The binder covers a patch of a DUF4364 family protein, from the Terrabacteria group, where a loop meets neighbouring helices and oily side chains mix with polar and acidic ones. Every structure and binding effect described here is computed, and none has been measured.

The target sequence, possibly one domain of the protein, is: MINKSLIGSSFETSLRVMLILDELSNFILDEQQLSCIDFIAIYGANFHILDNNLHGNSHLSYSEFSAKSQLVSNSIKLLVIKKYVELIIDDKGYVYKLSENGKQITSKFSNDYSNLYRIALREVLSTFPTLNSYQMKNFIYSTTIQSLED

The starting design, a helical minibinder of 94 residues, is: GLEKVKETLEEILERVENNDLEDVLELKRKVRSARIDVEAEVEDEELRDELLKTLSAVSGKLTLVASGFEPIEELIEVIKEAIEVAEEIIEAVQ

The two are predicted to dock like this:
């Protein structure tokens, strides 16, 4: 059972972070990777990932990426505090994975939104098989510049 | 069947070689459908995973090339490799 108090004002972003960590559990991901993955997935049509954007149409801008990244950062902190996500310190720095409780809660999501989001995550992985944050940031930057020129 | 997977890849290759990337999402949908066929048709886990990996590579390159992030030659090369893998697997499972 999902506790509504976990969700608060950024509940959708917290759900998406958990979905990333569940779907891409073969990876140990840092905050930059999570931010890039989420941004590309939610604006999948703008990035030629899926037919429609999950969050409506947008003029993609780097300031929007920065704003969405802050939501992801805040959601990670909340999820760690609530013990749904584990913080791991390794050679890469701060990295994250689902806790067992987080995995159990995440496995209960099967609505249309979460299913479409998981499909988008798989397409992001197909595009960036190593989920390299530098590659993903360059892709985001290139796409936002192209949108301005249109 | 697997012959249909190969035919799909050949259709995609022809469209890409003619610079027909107007509807890249249609091409990606065809690749996703091909993945479903592979999952249903190929019992050998190693061969199945190999073909699924190459199909995923095609889907990823479709995105990168359509976005102007990589040159079309990268996509052509990956599709040709996927066709070769599909042919090898068709021979292996007959």
């Amino acid at each position: 059972m999902i506790n509504k108090s976990l969700i608060g004002s950024s509940f959708e972003t917290s759900l998406r972070v958990m979905l990333i960590l569940d779907e891409l559990s073969n990876f140990i991901l840092d905050e930059q990777q999570l931010s890039c993955i989420d941004f590309i997935a939610i604006y999948g049509a703008n990035f030629h990932i899926l037919d429609n954007n999950l969050h409506g149409n947008s003029h993609l801008s780097y300031s929007e990426f920065s704003a969405k990244s802050q939501l992801v950062s805040n959601s990670i902190k909340l999820l760690v505090i609530k013990k749904y996500v584990e913080l791991i310190i390794d050679d890469k720095g701060y990295v994250y994975k689902l806790s067992e409780n987080g995995k159990q809660i995440t496995s209960k999501f099967s609505n249309d939104y979460s299913n479409l989001y998981r499909i988008a995550l798989r397409e992001v992985l197909s595009t960036f098989p190593t989920l390299n944050s530098y590659q993903m940031k360059n892709f985001i930057y290139s796409t936002t510049i192209q949108s301005l020129e249109d | 069947g697997l012959e249909k997977v190969k035919e799909t890849l050949e259709e995609i290759l022809e469209r890409v070689e003619n610079n027909d990337l107007e509807d890249v999402l249609e091409l990606k949908r065809k690749v996703r459908s091909a993945r479903i066929d592979v999952e249903a048709e190929v019992e050998d886990e190693e061969l199945r995973d190999e073909l699924l990996k190459t199909l995923s590579a095609v889907s990823g390159k479709l995105t990168l090339v359509a976005s102007g992030f990589e040159p079309i030659e990268e996509l052509i090369e990956v599709i040709k490799e996927a066709i070769e893998v599909a042919e090898e697997i068709i021979e292996a499972v007959q």

At the outset, binder Leu25 lies against the target loop spanning His48 to Asp51, and binder Arg29 pairs with Asp51. Binder Lys28, Arg32 and Ser59 gather around target Glu123, while binder Thr63, Leu64, Ser67 and Phe69 cover a surface that includes target His48, Thr127, Phe128 and Phe139. Each step makes one or more changes to the baseline, meaning the best design so far, and is compared with it.

What does L25M do to the predicted strength of the complex? It strengthens it. On the binder's second helix, Leu25 rests against target His48, Leu50 and Asp51. Methionine keeps these neighbours and also reaches Ile49, probably because its unbranched, flexible chain follows the loop more closely. This design becomes the baseline.

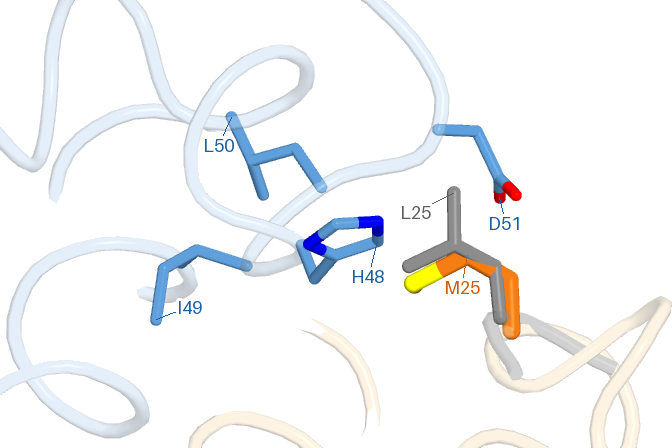
L25M beside target His48, Ile49, Leu50 and Asp51, with the old side chain gray, the new one orange and the target's residues blue. Throughout, dashed lines are the polar contacts of just the one model drawn; the discussion ignores those that don't recur across predictions.

Would the binder bind better or worse after M25W/L64I? Worse, the prediction suggests. Tryptophan at 25 retains target Leu50 and Asp51 but loses His48 and Ile49. On the third helix, Leu64 meets target Thr127, Phe128 and Phe139, whereas isoleucine reaches only Thr127. Binder Lys28 and Arg32 gain some packing, but both substitutes seem to fit less well, and either could be responsible. Neither is kept.

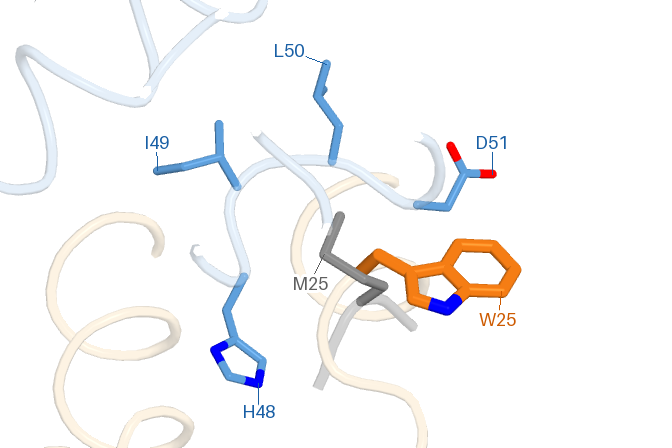
M25W next to target His48, Ile49, Leu50 and Asp51.

After V24L/G60A, is the binder expected to hold the target more or less avidly? Far less avidly, with no reliable bound arrangement emerging. In the baseline, binder Val24 leans on target His48, and binder Gly60 grazes Ser126 and Thr127. Both changes add bulk where there may be little room. The baseline stands.

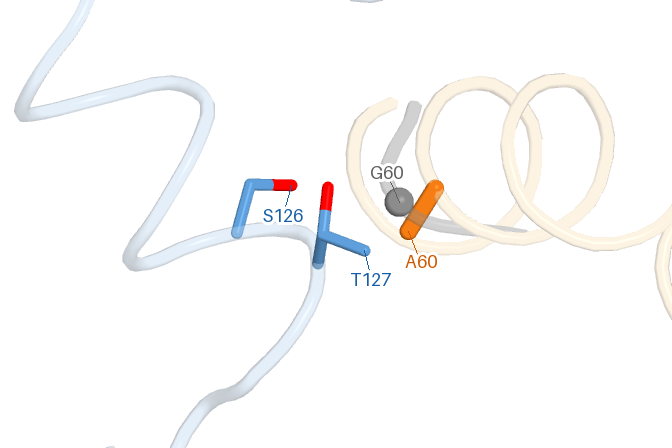
G60A near target Ser126 and Thr127.

Could you say whether S56D/G60A is favourable for binding? It is predicted to be strongly unfavourable, and is dropped. Both positions on the third helix still skim target Ser126, and 60 also skims Thr127. Elsewhere, binder Ser59 loses its hydrogen bond to Glu123 and binder Phe69 leaves Ser142. Larger side chains may nudge the helix out of place. G60A has now appeared in two large losses, though never alone.

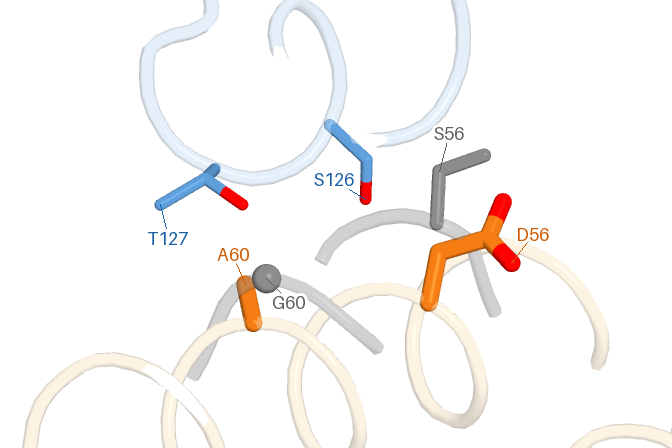
S56D and G60A facing target Ser126 and Thr127.

If the baseline acquires R32M/A66V/F69M, which way would predicted binding move? Upward, and all three changes are carried forward. Binder Arg32 by now only brushes target Ile119, so its replacement costs no salt bridge; methionine brushes Ile119 and Glu123. Valine at 66 offers target His48 a larger nonpolar surface than alanine. In the binder's loop, Met69 keeps target Phe139 but gives up Asn138 and Ser142. Binder Val24 and Leu64 also lose packing with His48 and Phe139, respectively, so the contacts do not readily explain the gain, and no single change can claim it.

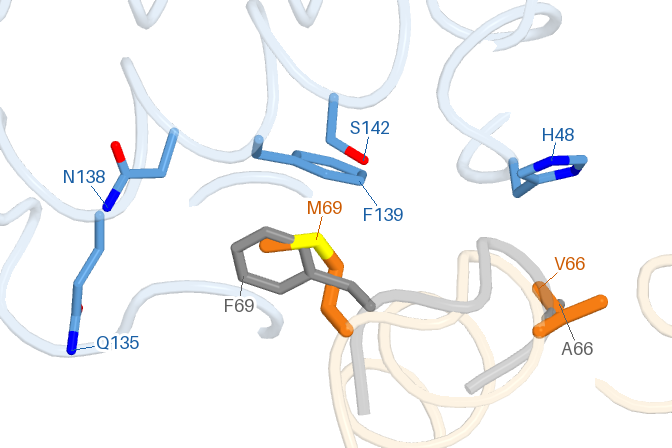
A66V and F69M among target His48, Gln135, Asn138, Phe139 and Ser142.

What does E88K do to the modelled strength of the complex? It weakens it, so Glu88 stays. This position on the binder's fourth helix has no lasting contact with the target before or after. Reversing a charge could affect the binder's own stability or longer-range electrostatics, but the contacts offer no explanation.

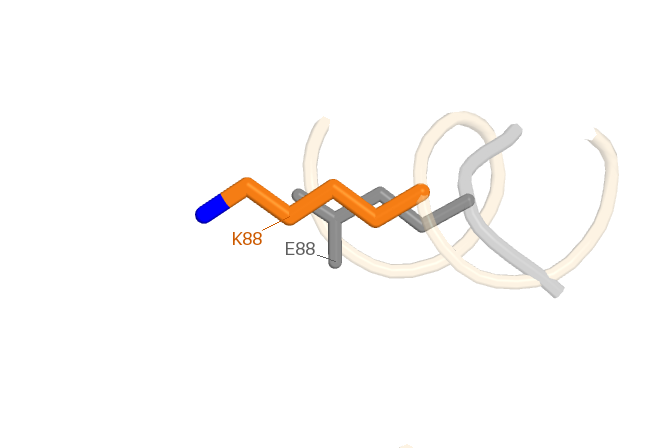
E88K, with no target residue close enough to be drawn.

Is binding expected to be better or worse after R35Y/A92K? Worse, apparently. Binder position 35 is on the second helix and 92 on the fourth, and neither engages the target steadily in either form. The interface gives no clue to the decline, and the baseline is retained.

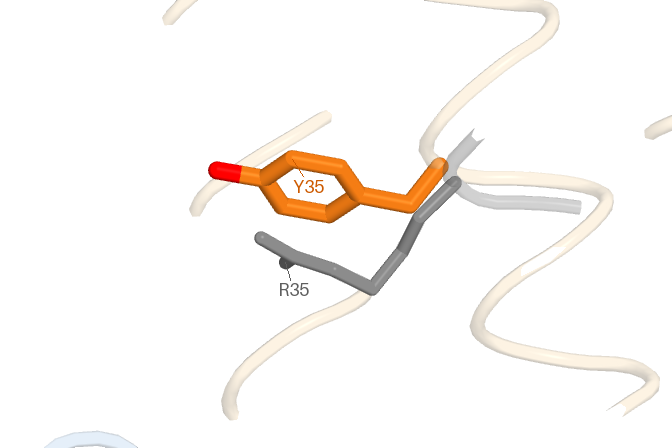
R35Y, with no target residue within drawing range.

After R29I/V66A/S67P, does the modelled binder bind more or less avidly? Much less avidly, and its placement becomes uncertain. Isoleucine cannot reproduce Arg29's salt bridge to target Asp51, and alanine offers His48 less surface than Val66. Binder Ser67 lies against target Phe139 and hydrogen-bonds through its backbone to Gln146, an arrangement that proline could distort at the end of the helix. Any of these might matter, and all are discarded.

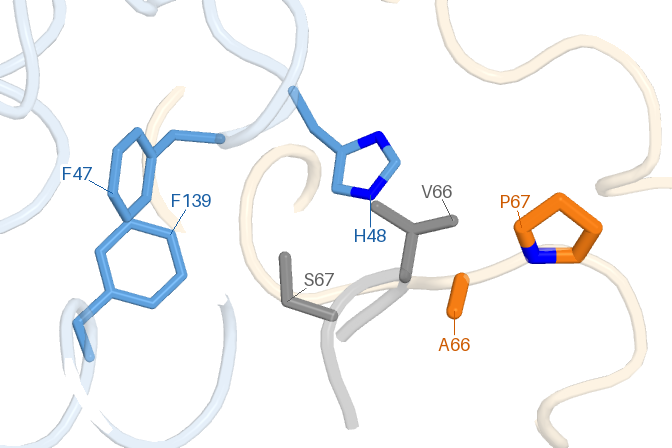
S67P and V66A laid onto the earlier design's pose, near target Phe47, His48 and Phe139.

Does M25A/S56E/M69D count as favourable for binding? No, the prediction is heavily unfavourable and yields no trustworthy complex. Alanine shortens the binder side chain that lay along target Ile49, Leu50 and Asp51. Glutamate adds length and charge beside target Ser126, and aspartate puts a charge where Met69 met the ring of target Phe139. Each is a plausible cost, but they cannot be separated. The baseline is unchanged.

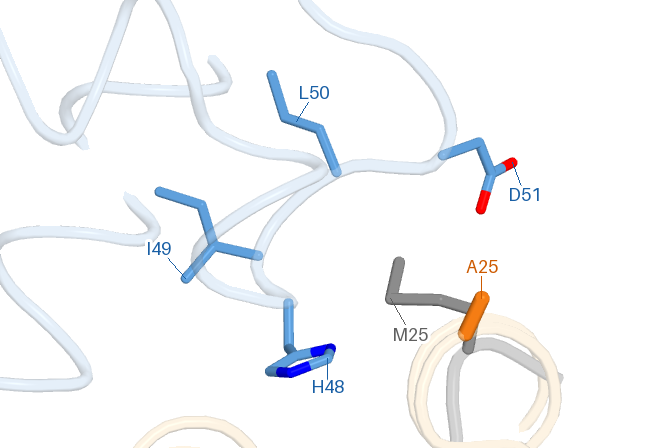
M25A by target His48, Ile49, Leu50 and Asp51.

Suppose the baseline takes on R29L/S59T/L64M: where would computed binding go? Sharply downward, with no dependable docking, so the set is rejected. Leucine removes the charge that binder Arg29 presents to target Asp51. Threonine keeps a hydroxyl, but its extra methyl could disturb the hydrogen bond from binder position 59 to target Glu123. Methionine reshapes the side chain that Leu64 sets against target Thr127 and Phe128. The blame remains undivided.

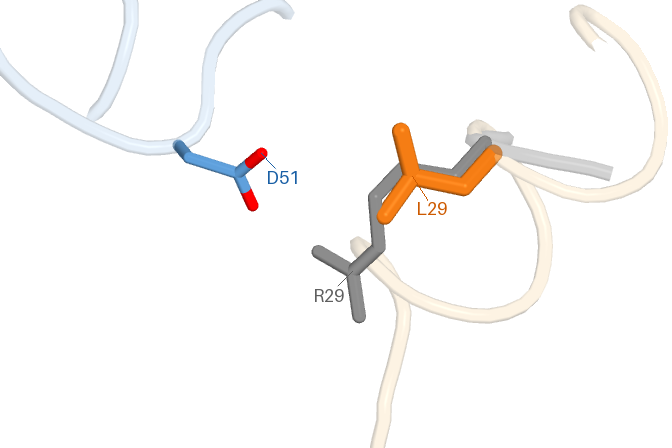
R29L laid onto the earlier design's pose, opposite target Asp51.

How does L75A/Q94N affect the predicted strength of the complex? It strengthens it, and the pair joins the baseline. Binder position 75 is on the fourth helix and 94 is the last residue of the chain. Neither has a steady target partner before or after, so the contacts leave this gain unexplained; an indirect effect on the binder's fold is only a possibility.

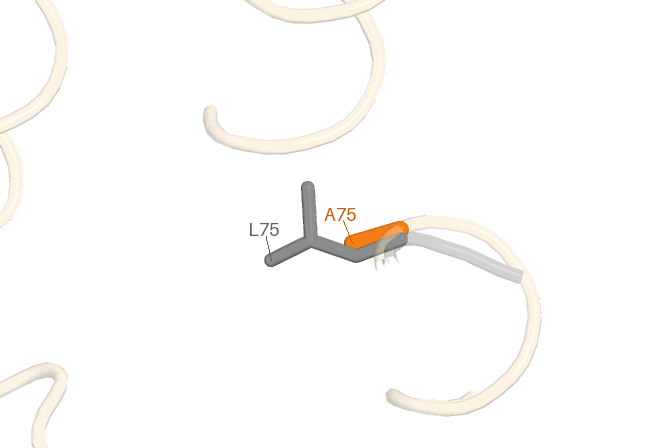
L75A, with no target residue near enough to show.

Would the binder be predicted to bind better or worse with R29K/V66M? Far worse, and neither change is adopted. Lysine still forms the salt bridge with target Asp51, and methionine still rests on target His48, so the contacts do not account for the drop. Arginine's broad charged group or valine's compact shape may matter more than simply reaching the same partner.

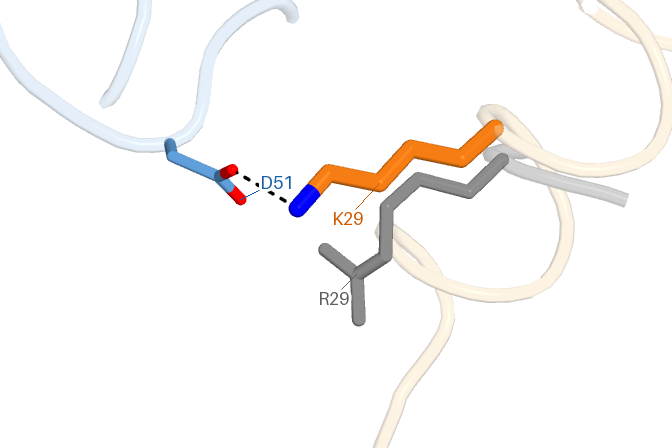
R29K with target Asp51.

With S56V, is the target expected to be bound more or less avidly? Far less avidly, it seems. Binder Ser56 only grazes target Ser126, whereas valine presses against it. Closer contact need not help: a branched, nonpolar group may crowd this polar spot. This change is made alone, and a need for a small side chain would also fit the earlier results with aspartate and glutamate. Ser56 remains.

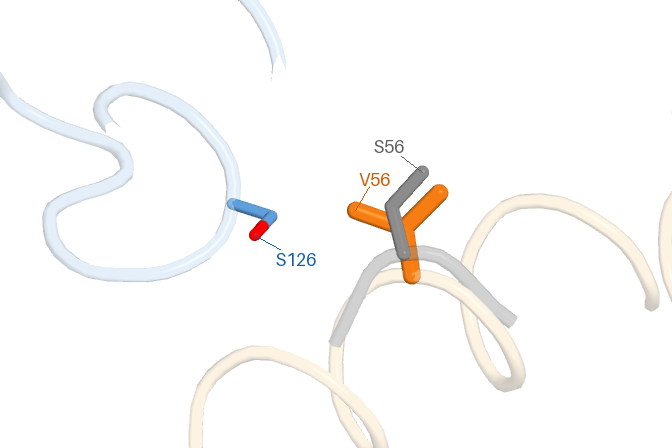
S56V against target Ser126.

Is M25S/S56T/T63F a favourable set of changes for binding? No, it is computed to be very unfavourable, and no credible complex forms. Binder Thr63 hydrogen-bonds to the backbone of target His48 while nestling among His48, Ile49, Thr127 and Phe139. Phenylalanine lacks the hydroxyl and probably needs too much space. Serine at 25 withdraws nonpolar surface from target Ile49 and Leu50, and threonine at 56 adds a branch beside Ser126. None is tested separately, and none is kept.

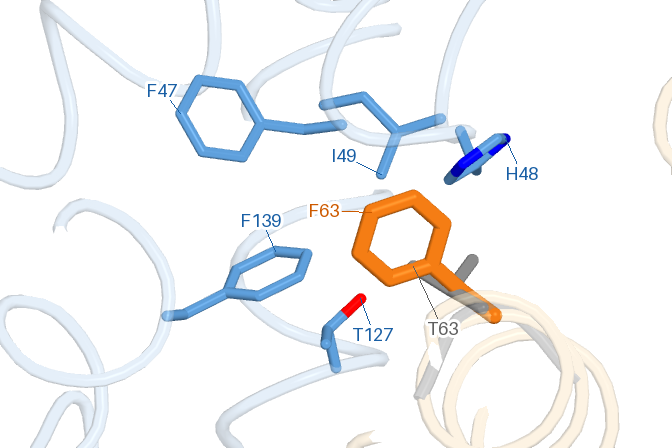
T63F laid onto the earlier design's pose, amid target Phe47, His48, Ile49, Thr127 and Phe139.

If L64T enters the baseline, in which direction would predicted binding move? Steeply downward, so it is left out. Leucine lies against target Thr127 and Phe128, but the shorter, more polar threonine only just reaches Thr127. Binder Thr63 also loses Ile49 and Phe139, and binder Ser67 loses its backbone hydrogen bond to Gln146. Leu64 appears to help seat this whole stretch of helix.

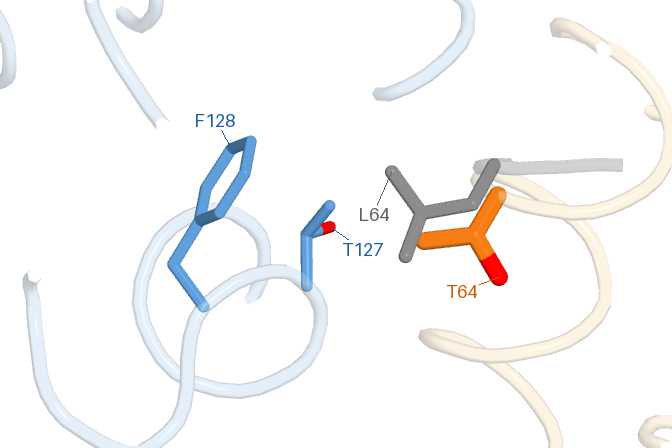
L64T beside target Thr127 and Phe128.

What does L64Y do to the computed strength of the complex? It weakens it greatly, leaving the binder without a convincing position. A rigid ring tipped with a hydroxyl may not fit the space by target Thr127 and Phe128. Together with the threonine result, and the combinations containing isoleucine or methionine, this suggests that leucine's particular size and shape suit the site. Leu64 stays.

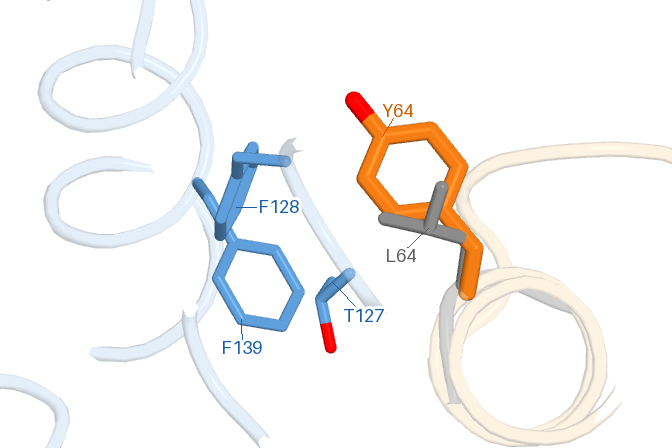
L64Y near target Thr127, Phe128 and Phe139.

Should we expect better or worse binding after M69Y? Worse, by the prediction. In the current baseline, binder Met69 touches target Asn138 and Phe139. Tyrosine keeps both and adds a hydrogen bond to the backbone of Gln135, while binder Leu64 regains Phe139. However, binder Thr63 loses Phe139 and Ser67 loses its bond to Gln146. The ring may gain its new bond at the expense of its neighbours' fit. Methionine is retained.

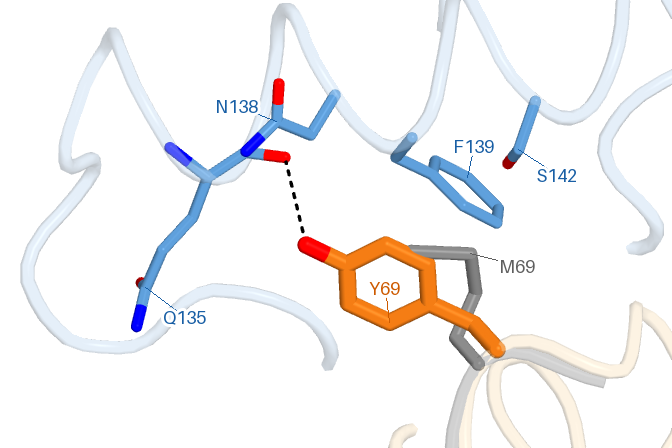
M69Y alongside target Gln135, Asn138, Phe139 and Ser142.

After V24S/K28A, is the binder predicted to bind more or less avidly? Much less avidly, and no reliable binding mode is found. Alanine cannot make the salt bridge from binder Lys28 to target Glu123, whereas Val24 by now only brushes target His48. The missing charge is a natural suspect, but serine at 24 could also unsettle the binder's helix. The baseline holds.

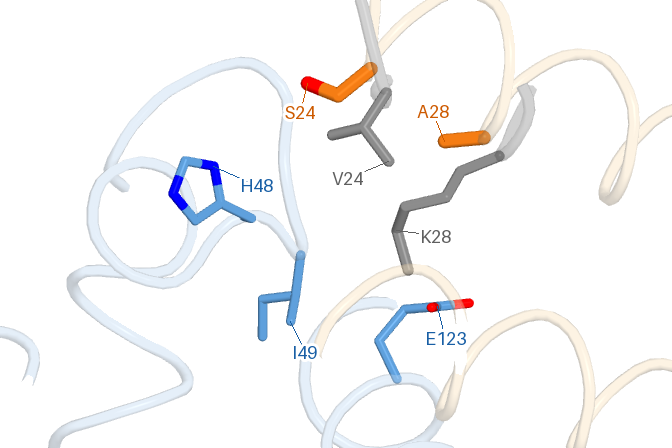
K28A and V24S laid onto the earlier design's pose, near target His48, Ile49 and Glu123.

The best design overall carries L25M/R32M/A66V/F69M/L75A/Q94N. It is predicted to bind far better than the starting design, and its interface is modelled with confidence.

Its sequence is: GLEKVKETLEEILERVENNDLEDVMELKRKVMSARIDVEAEVEDEELRDELLKTLSAVSGKLTLVVSGMEPIEEAIEVIKEAIEVAEEIIEAVN

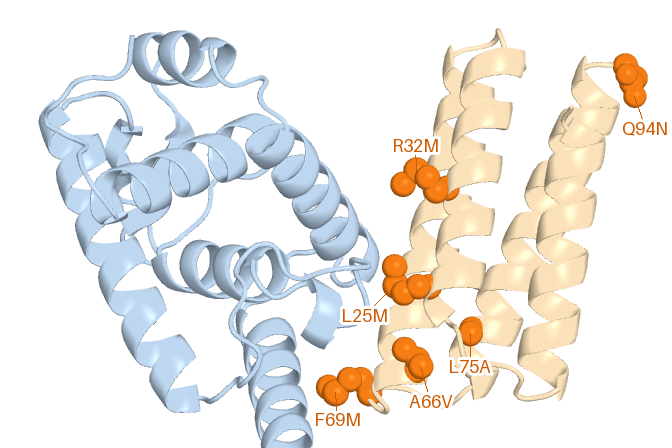
The whole final complex, with the target pale blue, the binder pale orange and the side chains that differ from the start as orange spheres.

For this target, the predictions favor a closely fitted nonpolar centre flanked by charge pairs. The clearest evidence comes from single changes: flexible methionine at binder position 25 along target Ile49 and Leu50, leucine at 64 against Thr127 and Phe128, small serine at 56 beside Ser126, and methionine over tyrosine at 69 by Asn138 and Phe139.

The other preferences rest on modelled contacts and combined changes, so they are less certain. Binder Thr63 supplies a compact side chain and a hydrogen bond to the backbone of target His48, Val66 covers that histidine, and Ser67 links Phe139 with Gln146. Positive charges on binder Lys28 and Arg29 answer target Glu123 and Asp51, with the hydroxyl of Ser59 also bonding to Glu123.

The predictions argue against added bulk at binder position 56, and probably 60, and against shrinking or enlarging Leu64. More tentatively, they discourage very small or very large residues at 25, a ring at 63, proline at 67, an acid at 69 and the loss of either salt bridge. An extra contact does not guarantee better predicted binding, and positions away from the interface can shift it in either direction.